# Side-chain requirements of a minibinder against MepB

The target was the MepB protein from Microbacteriaceae, possibly a single domain of it. The site considered here combined a largely hydrophobic stretch of β-strands with a neighbouring helix and several charged side chains.

Target sequence: MRTLRARHRDCSEPSADATNADYGAQTLTIDGLTARLRIGRVTPRKVGLFVAVWERGDDGTTRPFAAEGDTELLLVIVRDDAQLGLFTFPRRALCEHGILSVAGEGGKRGFRLYPPWSETSSAQARRTQQWQQGYFETISDLPA

Starting 80-residue minibinder: NEEEEEKRKLEELYLIIVVIYALILRAVMKSKKLTKKKKKEIEKMLEEYMKKSRKAYEEGDYDELKRVFSEMVNDAKKYQ

This is the structural model for those sequences.
Amino acid sequence: MRTLRARHRDCSEPSADATNADYGAQTLTIDGLTARLRIGRVTPRKVGLFVAVWERGDDGTTRPFAAEGDTELLLVIVRDDAQLGLFTFPRRALCEHGILSVAGEGGKRGFRLYPPWSETSSAQARRTQQWQQGYFETISDLPA
Amino acid sequence: NEEEEEKRKLEELYLIIVVIYALILRAVMKSKKLTKKKKKEIEKMLEEYMKKSRKAYEEGDYDELKRVFSEMVNDAKKYQ
């Protein structure tokens, strides 16, 4: 009961292990939840951003994050020329939308992001933007 | 190329610092355990770290940016 409610709060006491330079890969603890931090990348010729959400296995192959693993939150930093935003996706949303694998099946190695400033036109992109906006917050205005 | 990669790494670390600053500040302001005086003290500390971070970013000093980030996170833990 309390775990679900804690997962719905914006977590506010991040802990970062990172002094390392490969920065979309950091693992944090937010309000007792294990979080992974990624940076969304603007893609040329396409609306929105893309984020890679895979890990390398012991055999050197890549695979989606597993719902059975330790990822409880996925934080994705997004920006355009004027704005900085953050998506905070709980595990349940990642599972619901097929991003995490379940029992070795499914999952994605990356997916598209549509913050509120993306001008989506296709029905699929608009549906994706709609569910994602529930996990979005503006962080600050930034100079370009 | 290497120059574009270095600029990208610098920018990405700066963005991470901005987001982490915002999250720490929100946690501090929502805390029921901290007095108003302590909240203001932590806010000032975080602002000083953000000033150092901005300077390091503008100067292109990645090593300094890493150092400031590490220090900010470590000092913030003292007030959990």

Initially, the binder's first helix laid Ile16, Val19 and Leu23 on the hydrophobic surface, while its Glu11, Glu12 and Arg26 formed salt bridges with the target's Arg79, Arg41 and Glu137, respectively. Every structure and binding effect described here was computed rather than measured. Each step introduced mutations into the baseline, the best design up to that point.

## 1. E12V + R54A

With E12V + R54A, the binder was predicted to bind far more weakly than the baseline. In the first helix, Val12 still packed against the target's Ile39 but could not reproduce the salt bridge from Glu12 to the target's Arg41. Arg54, in the second helix, had only grazed the target's Pro143, so the lost charge pair seemed the likelier cause.

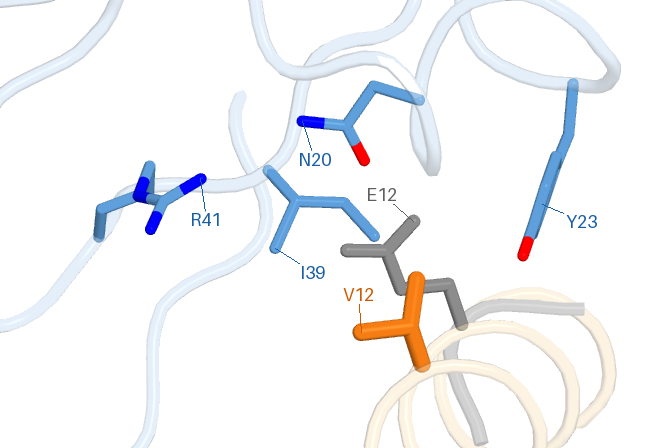
E12V beside the target's Tyr23, Ile39 and Arg41, with the old side chain in gray, the new one in orange and target residues in blue. Only one of the repeated predictions is pictured each time, with dashes for its possible hydrogen bonds; only those that persist from model to model count as bonds in the text.

## 2. E12D + I20V

On acquiring E12D + I20V, the binder was expected to form a complex about as stable as before. Although shorter than glutamate, Asp12 retained the contacts with the target's Ile39 and Arg41, suggesting that charge mattered more than length. Val20, like the isoleucine before it, merely brushed the target. Neither mutation was retained.

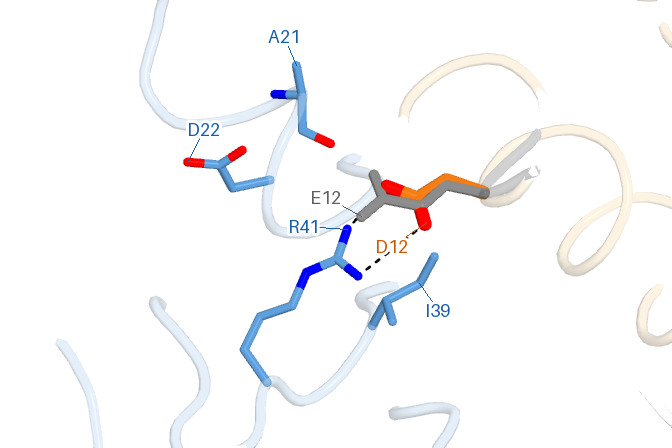
E12D near the target's Ile39 and Arg41, with the old binder superimposed on the new pose.

## 3. I20V + A27K

The modelled interaction between the target and the I20V + A27K variant suffered. Val20 lost its marginal contact with the target's Leu28, while Lys27, further along the first helix, gained a salt bridge to the target's Asp31. Since I20V had been tolerated alongside E12D, the long lysine may have been the liability, but the contacts did not show why.

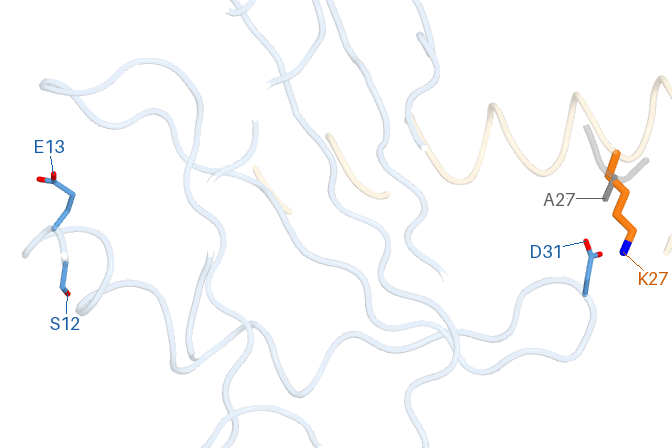
A27K with the target's Ser12, Glu13 and Asp31.

## 4. L23P + R26F

L23P + R26F was computed to be probably looser than the baseline. The binder adopted a different pose, with Pro23 against the target's Ile30 instead of Leu86, and Phe26 offered no replacement for the salt bridge to the target's Glu137. Proline also tends to disrupt helices, so either mutation could have been responsible.

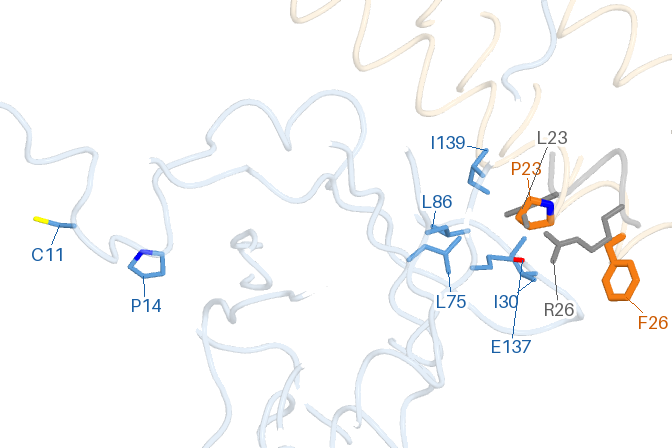
L23P + R26F with the target's Ile30, Leu75, Leu86, Glu137 and Ile139.

## 5. R8D + V19Y

The prediction for R8D + V19Y was a large reduction in affinity, and no reliable pose emerged. Val19 had nestled among the target's Ile77, Leu84 and Leu86, where a bulky tyrosine might not fit. Aspartate in place of Arg8 should have relieved repulsion from the target's Arg41, but its separate effect could not be judged.

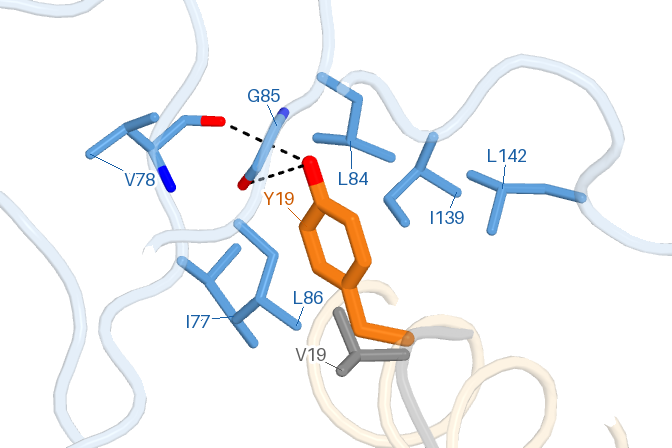
V19Y among the target's Ile77, Leu84, Leu86 and Ile139.

## 6. A22K + S70L

The A22K + S70L binder was predicted to bind about as strongly as the baseline. Lys22 packed against the target's Ile139, which alanine had scarcely reached, and Leu70 in the third helix met the target's Gln26. The shifted pose added further contacts but separated the binder's Val18 from the target's Leu84, possibly offsetting the gains. The baseline stood.

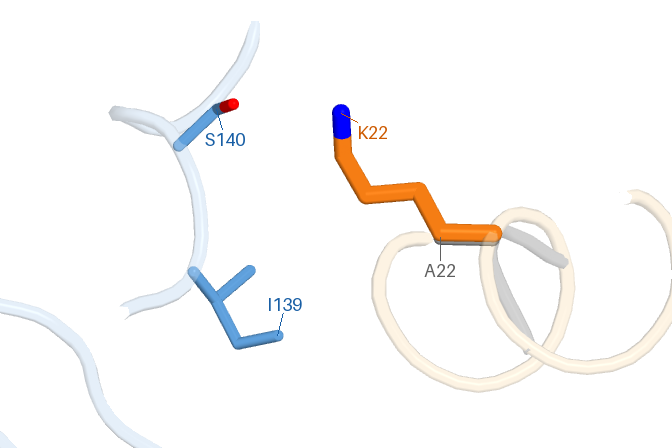
A22K beside the target's Ile139 and Ser140, with the old binder overlaid on the new pose.

## 7. L15D + K66A

With L15D + K66A, the modelled complex became more stable. Leu15, in the first helix, had simply rested against the target's Arg79; Asp15 formed a salt bridge with that arginine and packed against the target's Leu84. Position 66, in the third helix, had no lasting contact before or after. The new charge pair was thus the plausible explanation, though it was not tested alone. This variant became the baseline.

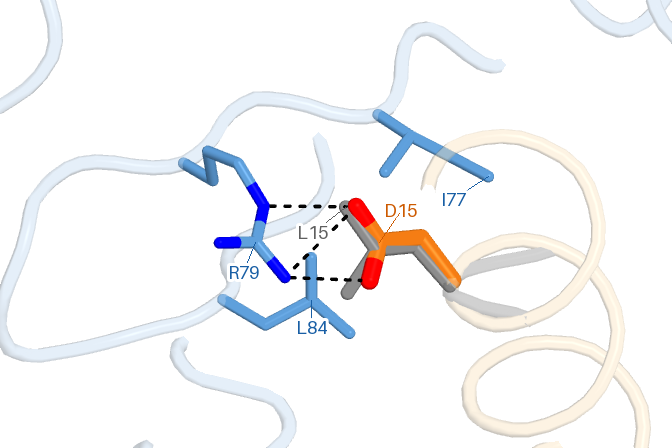
L15D with the target's Ile77, Arg79 and Leu84, the old binder being superimposed on the new pose.

## 8. D15Q + D63F

For D15Q + D63F, the predicted interaction with the target weakened. Gln15 packed against the target's Arg79 and Leu84 but, being neutral, gave up the salt bridge. Position 63 remained outside the interface. The comparison suggested that polarity could not substitute for negative charge at position 15, and Asp15 was kept.

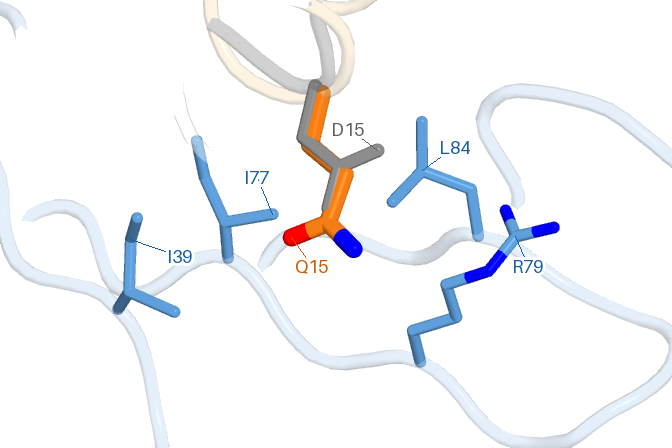
D15Q near the target's Ile77, Arg79 and Leu84, with the old binder overlaid on the new pose.

## 9. E64D + F69A

The calculations marked E64D + F69A as probably looser than the baseline. Neither third-helix position had a steady target contact before or after, so direct contacts did not explain the result. The pose shifted, however, and the binder's Ile16 left the target's Leu37. The large Phe69 side chain may have helped to hold the helices in place.

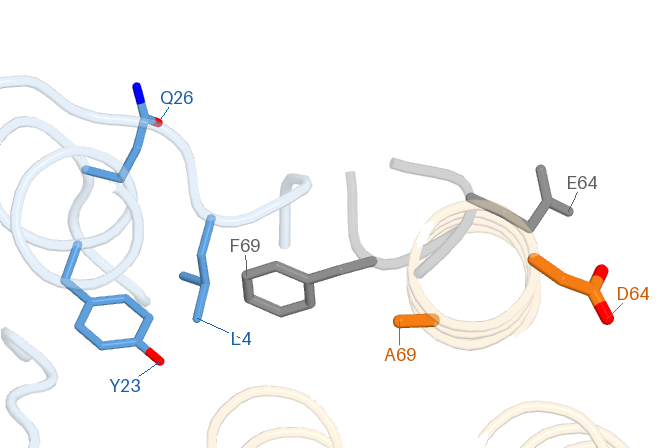
E64D + F69A, with the target's Leu4, Tyr23 and Gln26.

## 10. E12A + D15I

E12A + D15I was classed as strongly affinity-reducing in the model. Ala12 lost the salt bridge to the target's Arg41 and only skimmed Ile39, while Ile15 kept packing against the target's Arg79 and Leu84 without pairing charges. The two effects could not be separated, but the result agreed with the earlier losses on removing either acid.

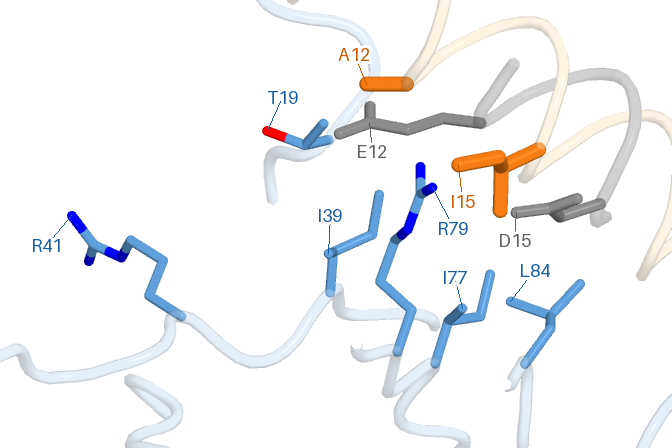
E12A + D15I with the target's Ile39, Arg41, Arg79 and Leu84.

## 11. R8I + L23I

The R8I + L23I binder was expected to bind more weakly than the baseline. Ile8 removed the positive charge near the target's Arg41 but made no stable contact itself. Ile23, like proline earlier, packed against the target's Ile30 rather than Leu86, and the binder's Ala22 drew away from the target's Ile139. Leucine's shape may have suited this surface better, although a role for Arg8 could not be excluded.

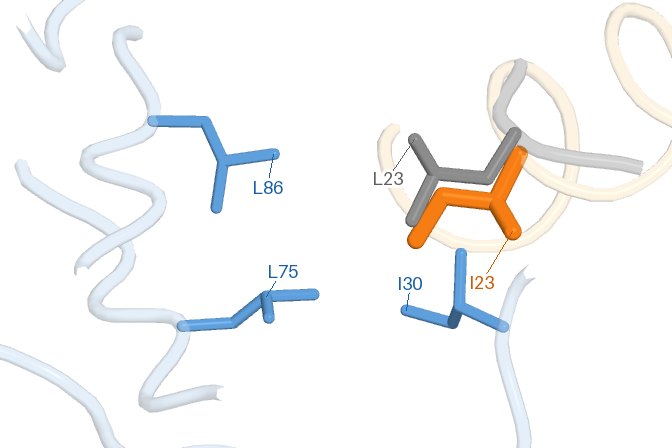
L23I with the target's Ile30, Leu75 and Leu86.

## 12. A27S + F69Y

Given A27S + F69Y, the complex was predicted to gain stability. Ser27 hydrogen-bonded to the target's Asp31, and Tyr69 packed against the target's Tyr23; neither predecessor had made a steady contact. As the pose shifted, the binder's Glu12 gained a hydrogen bond to the target's Thr19, and its Leu23 reached the target's Ile30, although Glu11 lost its bridge to the target's Arg79. A small hydroxyl side chain apparently suited position 27 better than lysine, but the credit could not be divided between the mutations. Both entered the baseline.

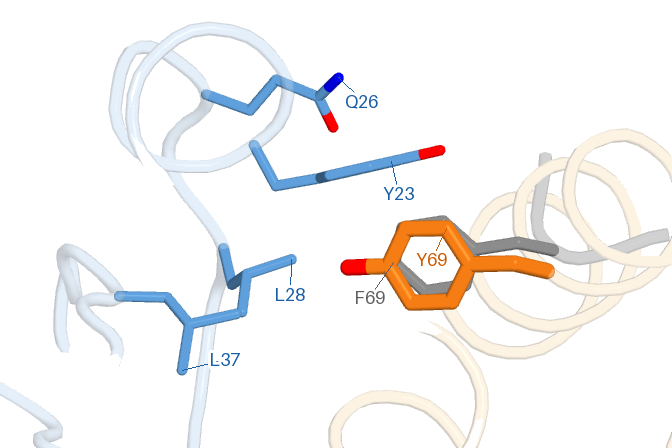
F69Y with the target's Tyr23, Gln26, Leu28 and Leu37.

## 13. R26Y + Q80D

The computed interaction with the R26Y + Q80D variant deteriorated sharply, leaving no dependable pose. Tyrosine could not supply the positive charge with which Arg26 had paired with the target's Glu137, whereas the C-terminal Gln80 had only lightly touched the target's Thr29. As with R26F, the missing salt bridge was a plausible cause.

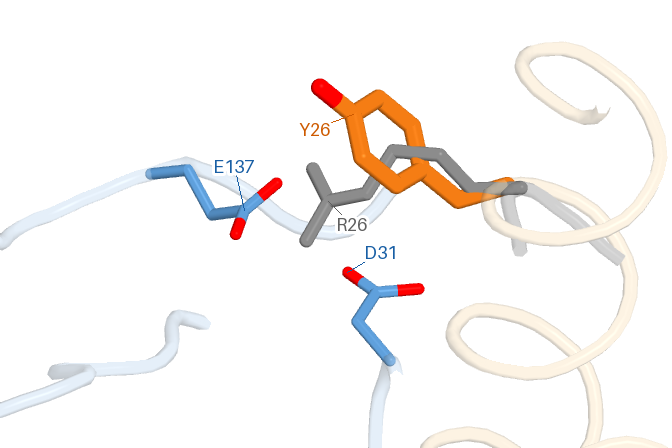
R26Y near the target's Asp31 and Glu137, with the variant superimposed on the earlier design's pose.

## 14. E71Q + N74S

In the predictions, E71Q + N74S was probably indistinguishable from the baseline. Both third-helix positions lacked steady target contacts throughout, consistent with their tolerating mild polar substitutions. The binder's Tyr69 gained a hydrogen bond to the target's Gln26 without evident benefit, and the mutations were not kept.

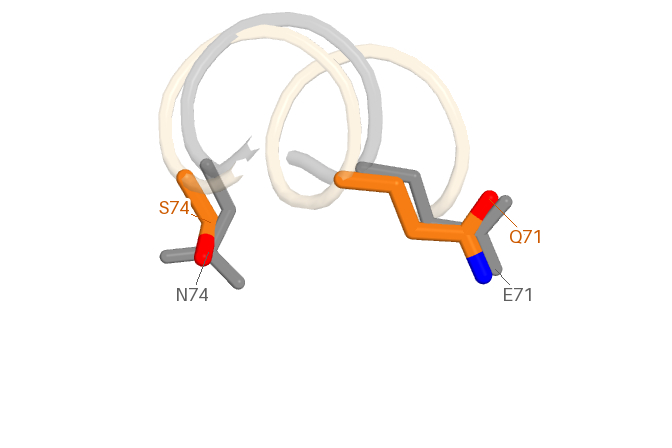
E71Q + N74S, with no target residue close enough to be drawn.

## 15. E12D + Y62P

E12D + Y62P was modelled as roughly affinity-neutral. Asp12 preserved the hydrogen bond to the target's Thr19, the packing on Thr19 and Ile39, and the salt bridge to Arg41. In the third helix, Pro62 gave up the hydrogen bond from Tyr62 to the target's Tyr23, apparently at little cost. The baseline was unchanged.

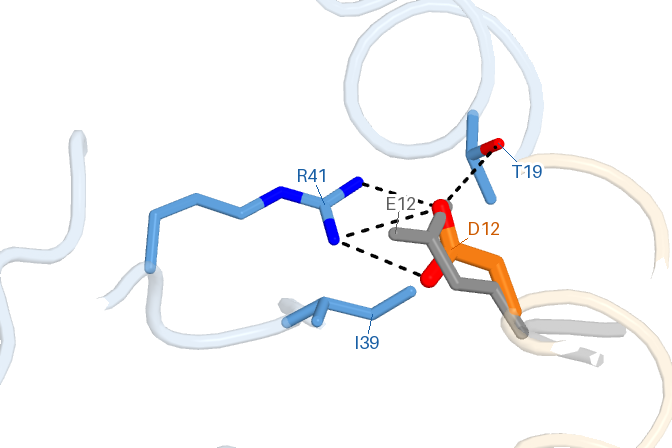
E12D with the target's Thr19, Ile39 and Arg41.

## 16. Y62F + V68L

The Y62F + V68L binder was predicted to bind about as strongly as the baseline. Lacking the hydroxyl, Phe62 only grazed the target's Tyr23, again suggesting that this hydrogen bond was dispensable. Position 68 stayed clear of the target, and the binder's Glu11 regained its salt bridge to the target's Arg79 with no net gain. Neither mutation was carried forward.

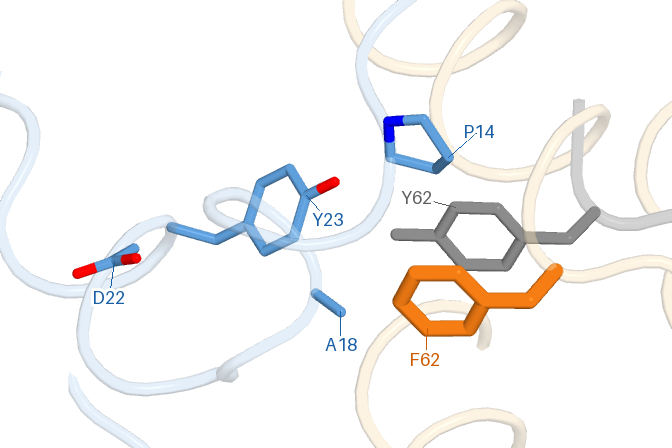
Y62F with the target's Pro14, Ala18, Asp22 and Tyr23.

## The resulting design and the target's preferences

The best design came from step 12 and carried L15D + A27S + K66A + F69Y. It had a confidently modelled interface and was predicted to bind far better than the starting binder.

Final sequence: NEEEEEKRKLEELYDIIVVIYALILRSVMKSKKLTKKKKKEIEKMLEEYMKKSRKAYEEGDYDELARVYSEMVNDAKKYQ

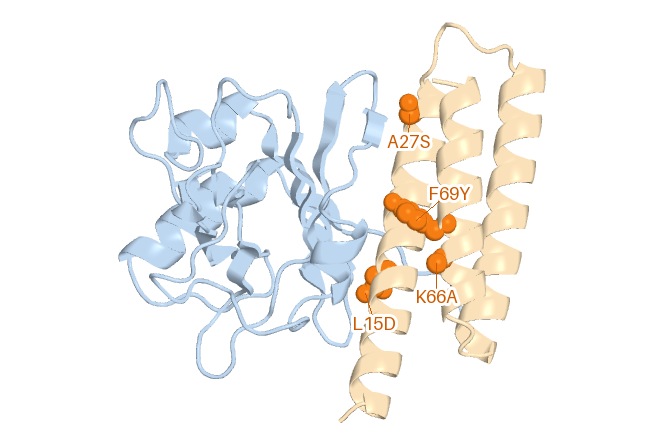
The final complex, with the target in pale blue, the binder in pale orange and side chains differing from the start as orange spheres.

The predictions favored a hydrophobic helical face bordered by complementary charges. The binder's Ile16, Val19 and Leu23 covered the target's strands, including Leu37, Ile77, Leu84 and Leu86. Around them, the preferred designs had glutamate or aspartate at binder position 12 for the target's Arg41, aspartate at 15 for its Arg79, and arginine at 26 for its Glu137. Serine at 27 and tyrosine at 69, introduced together, extended the interface to the target's Asp31 and Tyr23. Binder positions 62, 68, 71 and 74 tolerated the substitutions tried.

Because mutations came in pairs, the cautions remained inferences. The predictions argued against uncharged residues at binder positions 12, 15 or 26, tyrosine at 19, proline or isoleucine at 23, lysine at 27 and alanine at 69. Neither variant replacing Arg8 helped, despite that residue's proximity to the target's Arg41. Additional contacts did not in themselves improve predicted binding; the favored designs added them while preserving the hydrophobic face and its principal charge pairs.